The target is a TIGR03618 family F420-dependent PPOX class oxidoreductase from Actinomycetota.

Target sequence: MLDEIVLKLARGPNFASLATMMPNGEMQVHMMWVDADDDHVLINTEIHRPKYQNLMRDGRATVMIPERGNPWHFVEIRGEVAGTVTGPEARSHIDALAHKYLGMDSYPNPITTERVIVKIAPRRVVMFPPS

Starting minibinder: GVEDLIELLLILFPDQEELRDAIDTFARTADPGARAFFERARRRGLYNVFSFAEALQANPPGLAFIRRYADRILRRR

Predicted complex (target, then binder):
């Protein structure tokens, strides 16, 4: 079970930052939409994208989720890929995220390859203000 | 200001890789005036939302295109 604060921030309309390891050893950081189930931080991306390829090669992932409008309130989740989901569930999930962030019934941007949910299991959670 | 445009872009395009794919798409599909902007953004590698927003704000055809795209997609009352 994720900490209550992680569930709150990931399920809210907050933007997250995701850090992944590039093939050349650099860390790559992107801002993104985020979600959570009871046990994992969830991201939804496409299978051709560098962040997905980075995570499949090296499953270490750090996610930082500041509260929208209050960047002093945030969590940092240091975790690792625990699984992926493709197909209809991944499509439904990006539609649900489009509803959360855009207020739309379905995801409107082009889909080039295939949507995928990446499940990130936390190894350590750091929060501010501290618990 | 540019801060409002950055927030809009973050809402429309979930991350830098989504923005990159969108720029590449618009460089092929936008109206000629806006296409020129997106082609230049692609060539210059303006895939960072901050640098892209700054360039976009200074380019009326590109900005008008993004506003139309946003209007079509968001449909906020």

All structures and binding effects described here are computed predictions, not measurements.

## Candidate 1: L10V/D21Y

The substitutions fall in binder helices 1 and 2. The starting design has no reliable placement on the target, so L10 and D21 have no assignable partners. The candidate ranks worse, with no contacts to explain why, and is dropped.

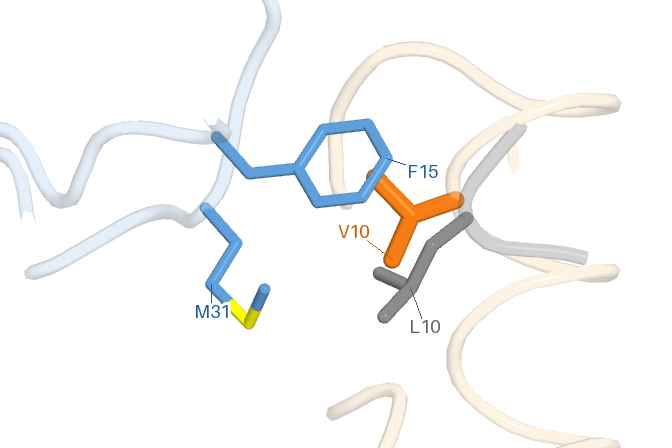
L10V near target F15 and M31, with the old side chain gray, the new one orange and target residues blue. These views use one predicted model apiece and draw its polar contacts as dashes; the description keeps to bonds found in a majority of the models.

## Candidate 2: E7N/Q16T

Binder E7 in helix 1 loses its charge and Q16 in helix 2 shortens, neither having known partners. Predicted binding is about the same. The placement stays uncertain, and the starting design stands.

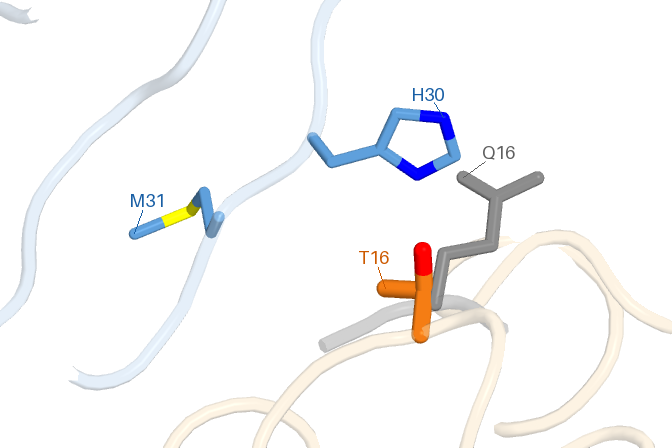
Q16T beside target H30 and M31.

## Candidate 3: E17H/I73V

Histidine replaces an acid in helix 2, and an isoleucine in helix 5 is trimmed, again with no contacts to consult. This is a poorer predicted binder and is discarded. The structure is too uncertain to suggest a cause.

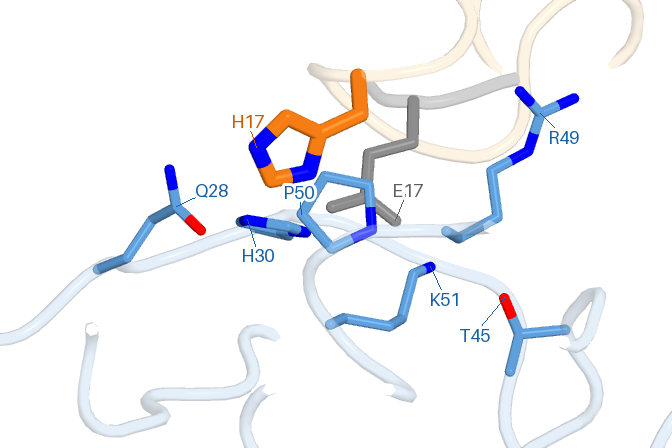
E17H near target H30, R49, P50 and K51.

## Candidate 4: I11L/Y69H

Binder I11 lies in helix 1 and Y69 in helix 5, both without defined partners. The candidate ranks better and becomes the best design so far.

A credible interface now appears, with binder L11 against target F15 and Y101, while binder H69 makes no consistent contact. Leucine plausibly suits this aromatic patch and favors the helix more than isoleucine, though either substitution could be responsible.

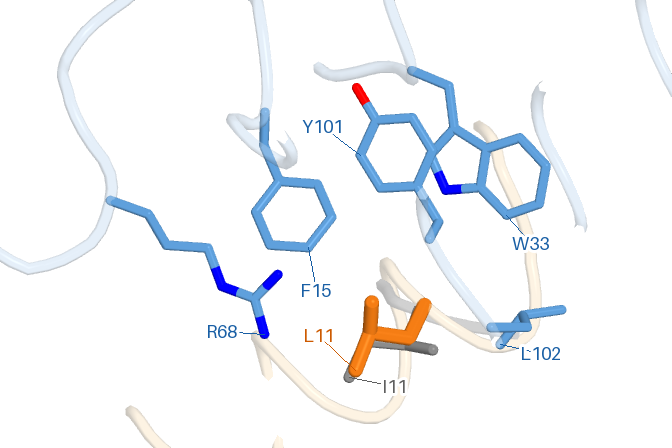
I11L among target F15, W33, R68, Y101 and L102.

## Candidate 5: L11K/E17D

Binder L11 rests on target F15 and Y101, while binder E17 lies along target R49 and P50 and forms a salt bridge with K51. The ranking hardly moves, and neither substitution is kept.

Binder K11 gives up the aromatic contacts and sits near the like charge of target R68. The aspartate retains target R49 and K51, and binder Q16 gains a hydrogen bond to target H30. Losses and gains may cancel.

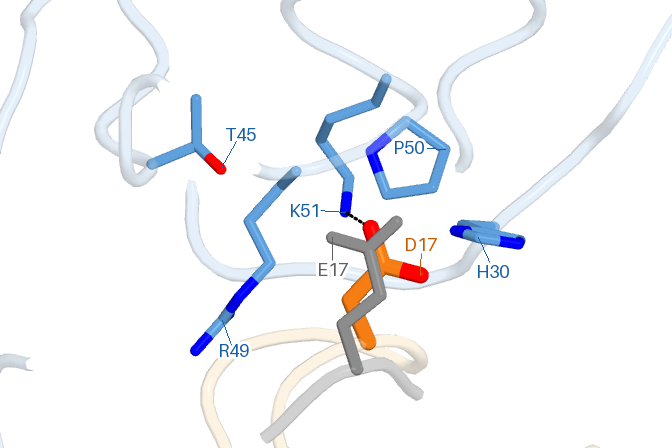
E17D beside target R49, P50 and K51.

## Candidate 6: P14I/R77V

Binder P14, in a loop, makes a backbone-to-backbone hydrogen bond with target W33 and touches both W33 and Y107. The binder's terminal R77 hydrogen-bonds to the backbone of target L102 and lies over G103 and M104. Predicted binding is far weaker, and the pair is rejected.

The binder no longer docks convincingly. Valine cannot reproduce arginine's side-chain hydrogen bonding, and branched isoleucine may fit the loop badly.

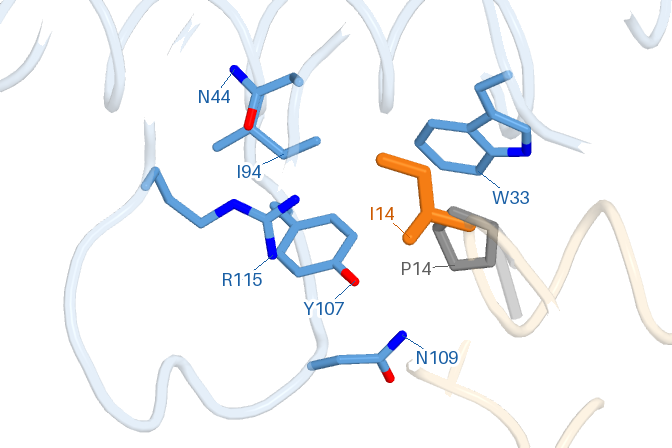
P14I among target W33, N44, I94 and Y107.

## Candidate 7: F13D/E17W

Binder F13, in helix 1, only grazes target N109, whereas binder E17 pairs with target K51. The candidate ranks far lower and is dropped.

No dependable complex emerges. Tryptophan removes an acid facing a basic patch, and exchanging phenylalanine for aspartate could unsettle the binder's own fold.

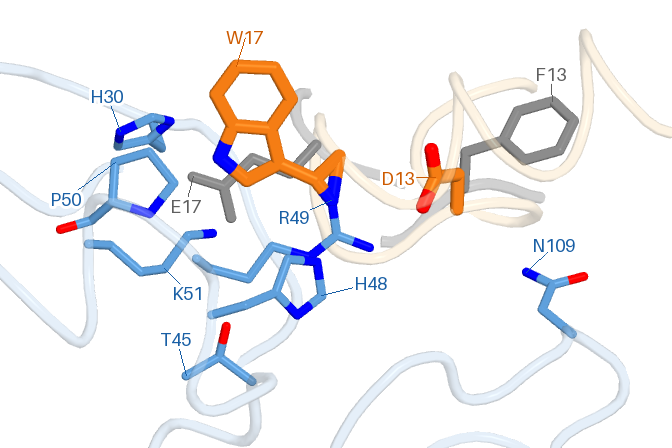
F13D/E17W with target R49, P50, K51 and N109.

## Candidate 8: L11I/D21R

Binder L11, on target F15 and Y101, reverts to isoleucine, and binder D21, salt-bridged to target R49, reverses charge. The result is predicted to bind worse and is set aside.

The isoleucine touches target F15 and L102 but misses Y101. The arginine pairs with target E46 and hydrogen-bonds to T112 and the P110 backbone, yet sits close to positive R49. Binder R77 also leaves target M104. Repulsion and lost packing may outweigh the new bonds.

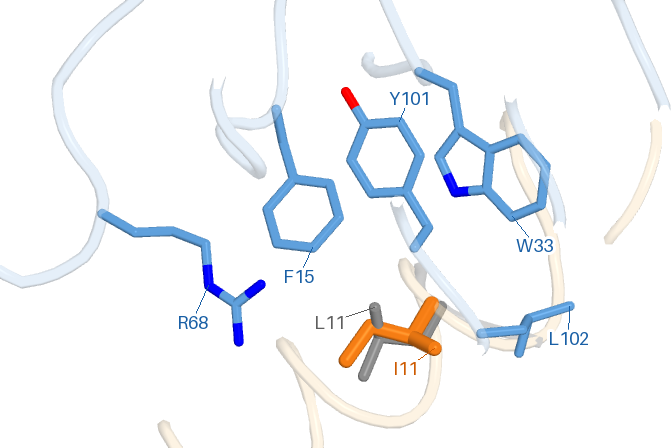
L11I near target F15, Y101 and L102.

## Candidate 9: E17P/E18K

Binder E17 pairs with target K51. Its neighbor E18, although near target E46, forms salt bridges with target R49 and R115 and a hydrogen bond to Y107. This is a far poorer predicted binder, so both acids stay.

The docking becomes uncertain, probably because two negative charges facing a basic surface give way to a positive one. Proline may also disturb helix 2.

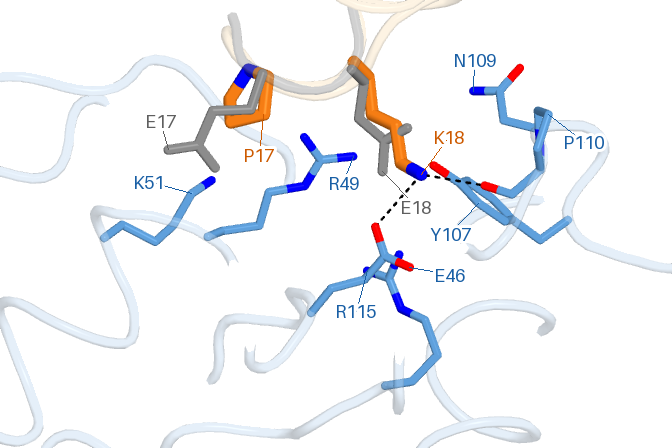
E17P/E18K with target E46, R49, K51, Y107 and R115.

## Candidate 10: L10F/Q16T

Binder L10 nestles against target F15 and M31, its backbone hydrogen-bonded to W33, and binder Q16 touches target H30. The candidate ranks far worse and is discarded.

No trustworthy placement remains. The phenyl ring may be too bulky here, but threonine could contribute, since its earlier neutral showing came in a design with no defined interface.

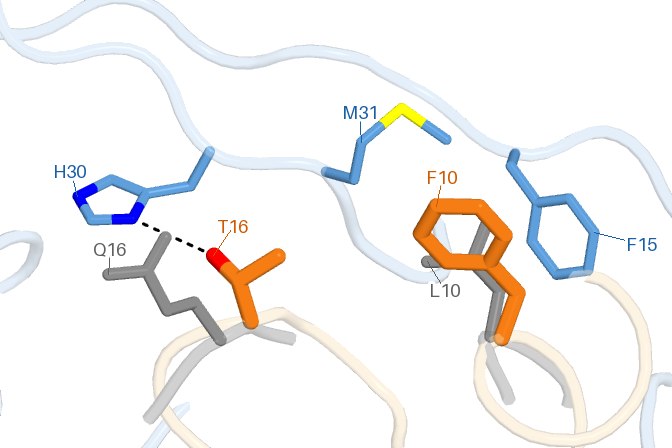
L10F/Q16T beside target F15, H30 and M31.

## Candidate 11: E17D/T25R

Binder E17 contacts target R49, P50 and K51, while binder T25, farther along helix 2, has no stable partner. Predicted binding is stronger, making this the best design so far.

The aspartate keeps those contacts, including the salt bridge, and adds a hydrogen bond to the backbone of target K51. The arginine reaches target P110. A snugger acid and a wider interface may both help, but neither is tested alone.

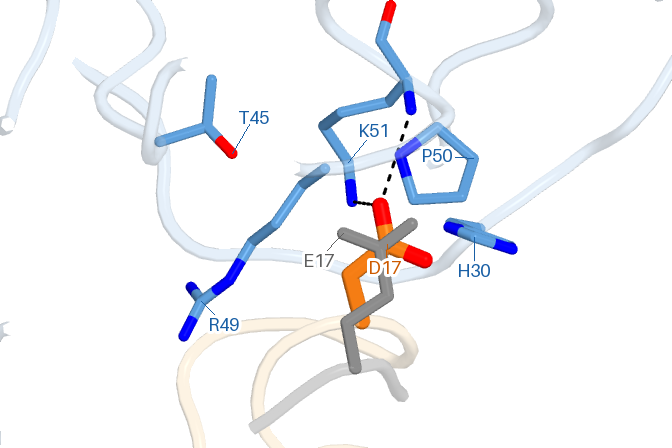
E17D against target R49, P50 and K51.

## Candidate 12: E18M/R20Y

Binder E18 engages target R49, R115, Y107 and N109, and binder R20 leans on target P50. The candidate ranks lower and is not kept.

Methionine still touches target R49 and N109 but forms no salt bridges, and tyrosine merely brushes target H30. Binder D15 replaces D21 in pairing with target R49, while packing shifts elsewhere. Losing the glutamate's polar network is a likely cost.

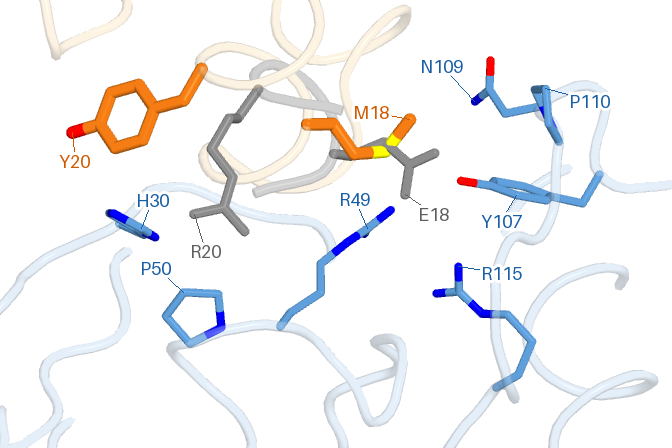
E18M/R20Y with target H30, R49, P50, N109 and R115.

## Candidate 13: L11F/F50W

Binder L11 meets target F15 and Y101, and binder F50, in helix 4, meets target M31. Enlarging both leaves predicted binding essentially unchanged, and the best design so far stands.

Phenylalanine keeps both aromatic partners and adds target R68, but tryptophan finds no lasting contact. Binder D17 and D21 each lose a hydrogen bond. Position 11 seems to have room for a ring, with any benefit perhaps offset elsewhere.

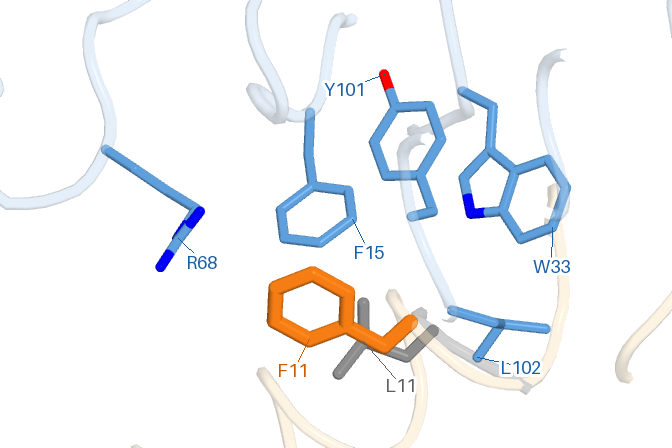
L11F among target F15, R68 and Y101.

## Candidate 14: L10M/R20K

Binder L10 sits on target F15 and M31, and binder R20 on target P50. The candidate ranks about level and is not adopted.

Methionine preserves leucine's contacts and adds target M32, suggesting that a flexible hydrophobic chain fits. In possible compensation, the lysine disengages and binder D17 and E18 lose some contacts.

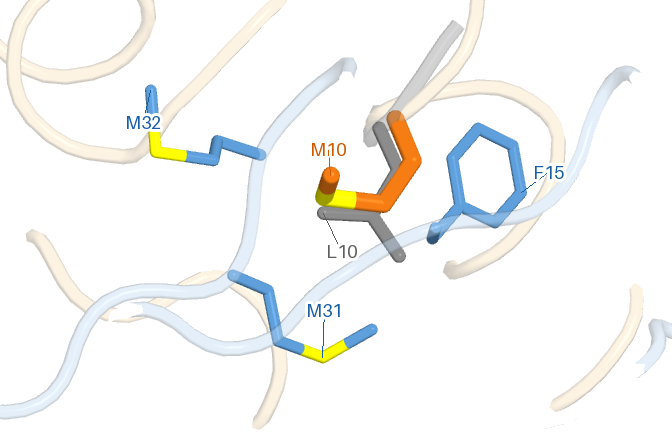
L10M beside target F15, M31 and M32.

## Candidate 15: R25Y/R77L

Binder R25 touches target P110, and binder R77 holds the target's L102 to M104 stretch. The candidate is predicted to bind far worse, so both arginines remain.

The binding mode becomes unresolved, as in candidate 6, which also made position 77 hydrophobic. That points toward the terminal arginine, although each case includes a second substitution.

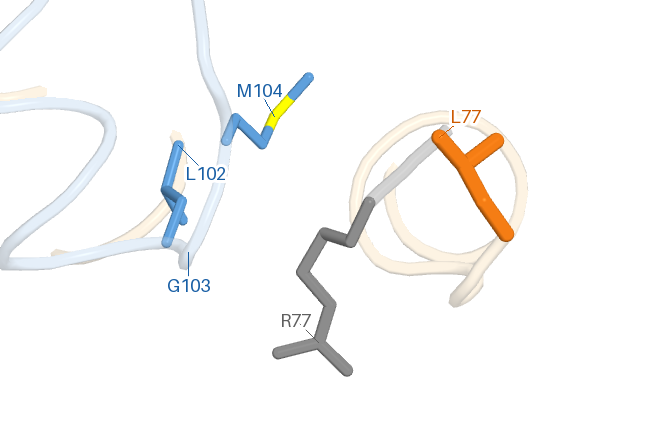
R77L, laid onto the earlier design's pose, near target L102, G103 and M104.

## Candidate 16: L11V/E18P

Binder L11 spans target F15 and Y101, and binder E18 bridges target R49 and R115. The ranking falls steeply, and the pair is dropped.

Valine, like isoleucine, contacts target F15 and L102 and misses Y101. Proline only skims target R49 and Y107, and binder D15 and D17 also lose contacts. Missing salt bridges, helix strain and poorer packing could all contribute.

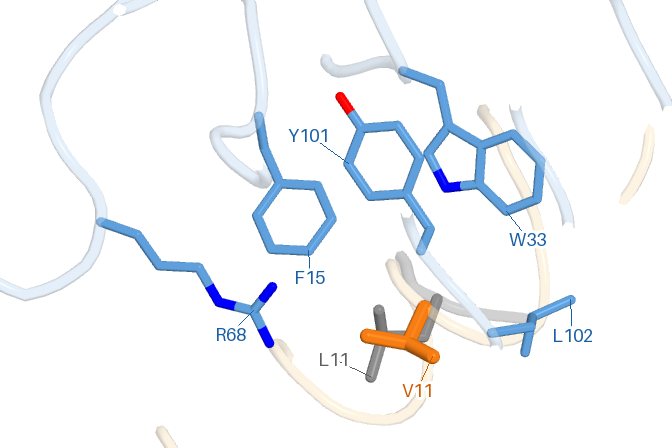
L11V near target F15, Y101 and L102.

## Candidate 17: L10P/R25T

Binder L10 contacts target F15, M31 and W33, and binder R25 contacts target P110. Predicted binding is much weaker, and neither substitution is retained.

Proline keeps leucine's contacts, but threonine loses target P110. Binder F50 leaves target M31, and binder R77 releases target L102 and M104. Proline may distort helix 1 enough to shift these distant contacts.

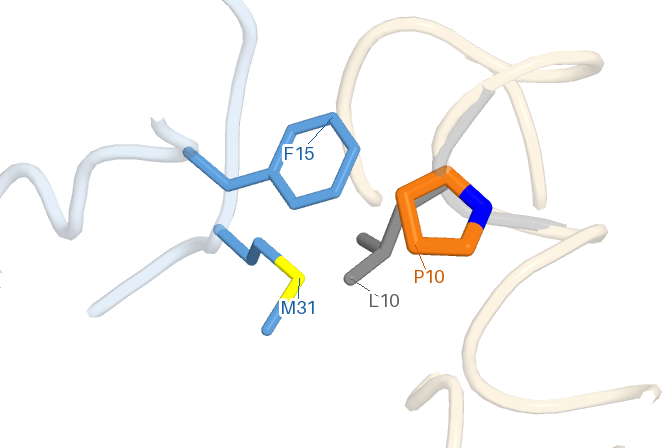
L10P beside target F15 and M31.

## Candidate 18: P14M/Q16P

Binder P14 lies against target W33 and Y107, and binder Q16, at the start of helix 2, against target H30. The candidate ranks higher, and both substitutions are kept.

Methionine preserves those loop contacts, including the backbone hydrogen bond, and extends to target N44 and I94. Proline still touches target H30, though binder D15 and D17 lose some contacts. The unbranched methionine plausibly fills spare space, and proline is well tolerated where a helix begins, but their contributions cannot be separated.

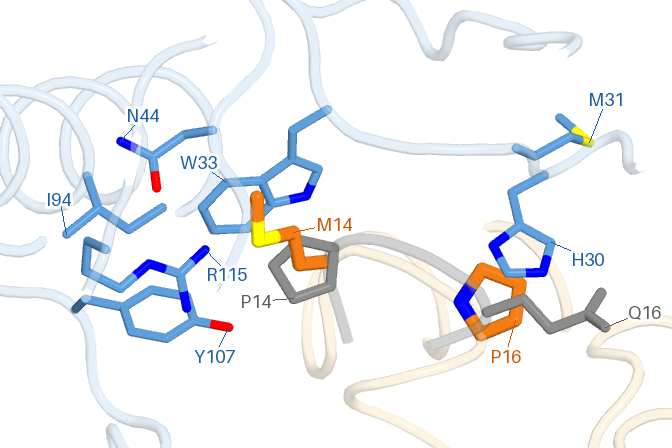
P14M/Q16P with target H30, W33, N44, I94 and Y107.

## The final design and what the target wants

Candidate 18 is the best overall, carrying I11L/P14M/Q16P/E17D/T25R/Y69H. It ranks far better than the start, and its interface is confidently predicted.

Final sequence: GVEDLIELLLLLFMDPDELRDAIDRFARTADPGARAFFERARRRGLYNVFSFAEALQANPPGLAFIRRHADRILRRR

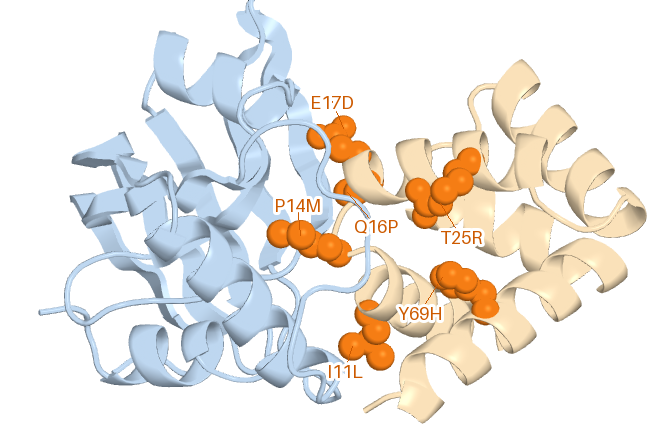
The final complex, with the target pale blue, the binder pale orange and side chains that differ from the start as orange spheres.

The predictions favor hydrophobic side chains at binder positions 10, 11 and 14. Leucine at 10 covers target F15 and M31, with methionine apparently tolerated. Leucine at 11 spans target F15 and Y101, as phenylalanine also can. Methionine at 14 reaches among target W33, N44, I94 and Y107 while its backbone bonds to W33.

They also favor acids at binder positions 15, 17, 18 and 21, facing target R49, K51 and R115. At the edges, the preferred design places proline at 16 against target H30, arginine at 25 against target P110 and arginine at 77 against the target's L102 backbone.

Because substitutions came in pairs, the warnings are inferences. The predictions disfavor removing the acids at binder positions 17, 18 and 21, making 77 hydrophobic, putting valine or isoleucine at 11, and putting valine, phenylalanine or proline at 10.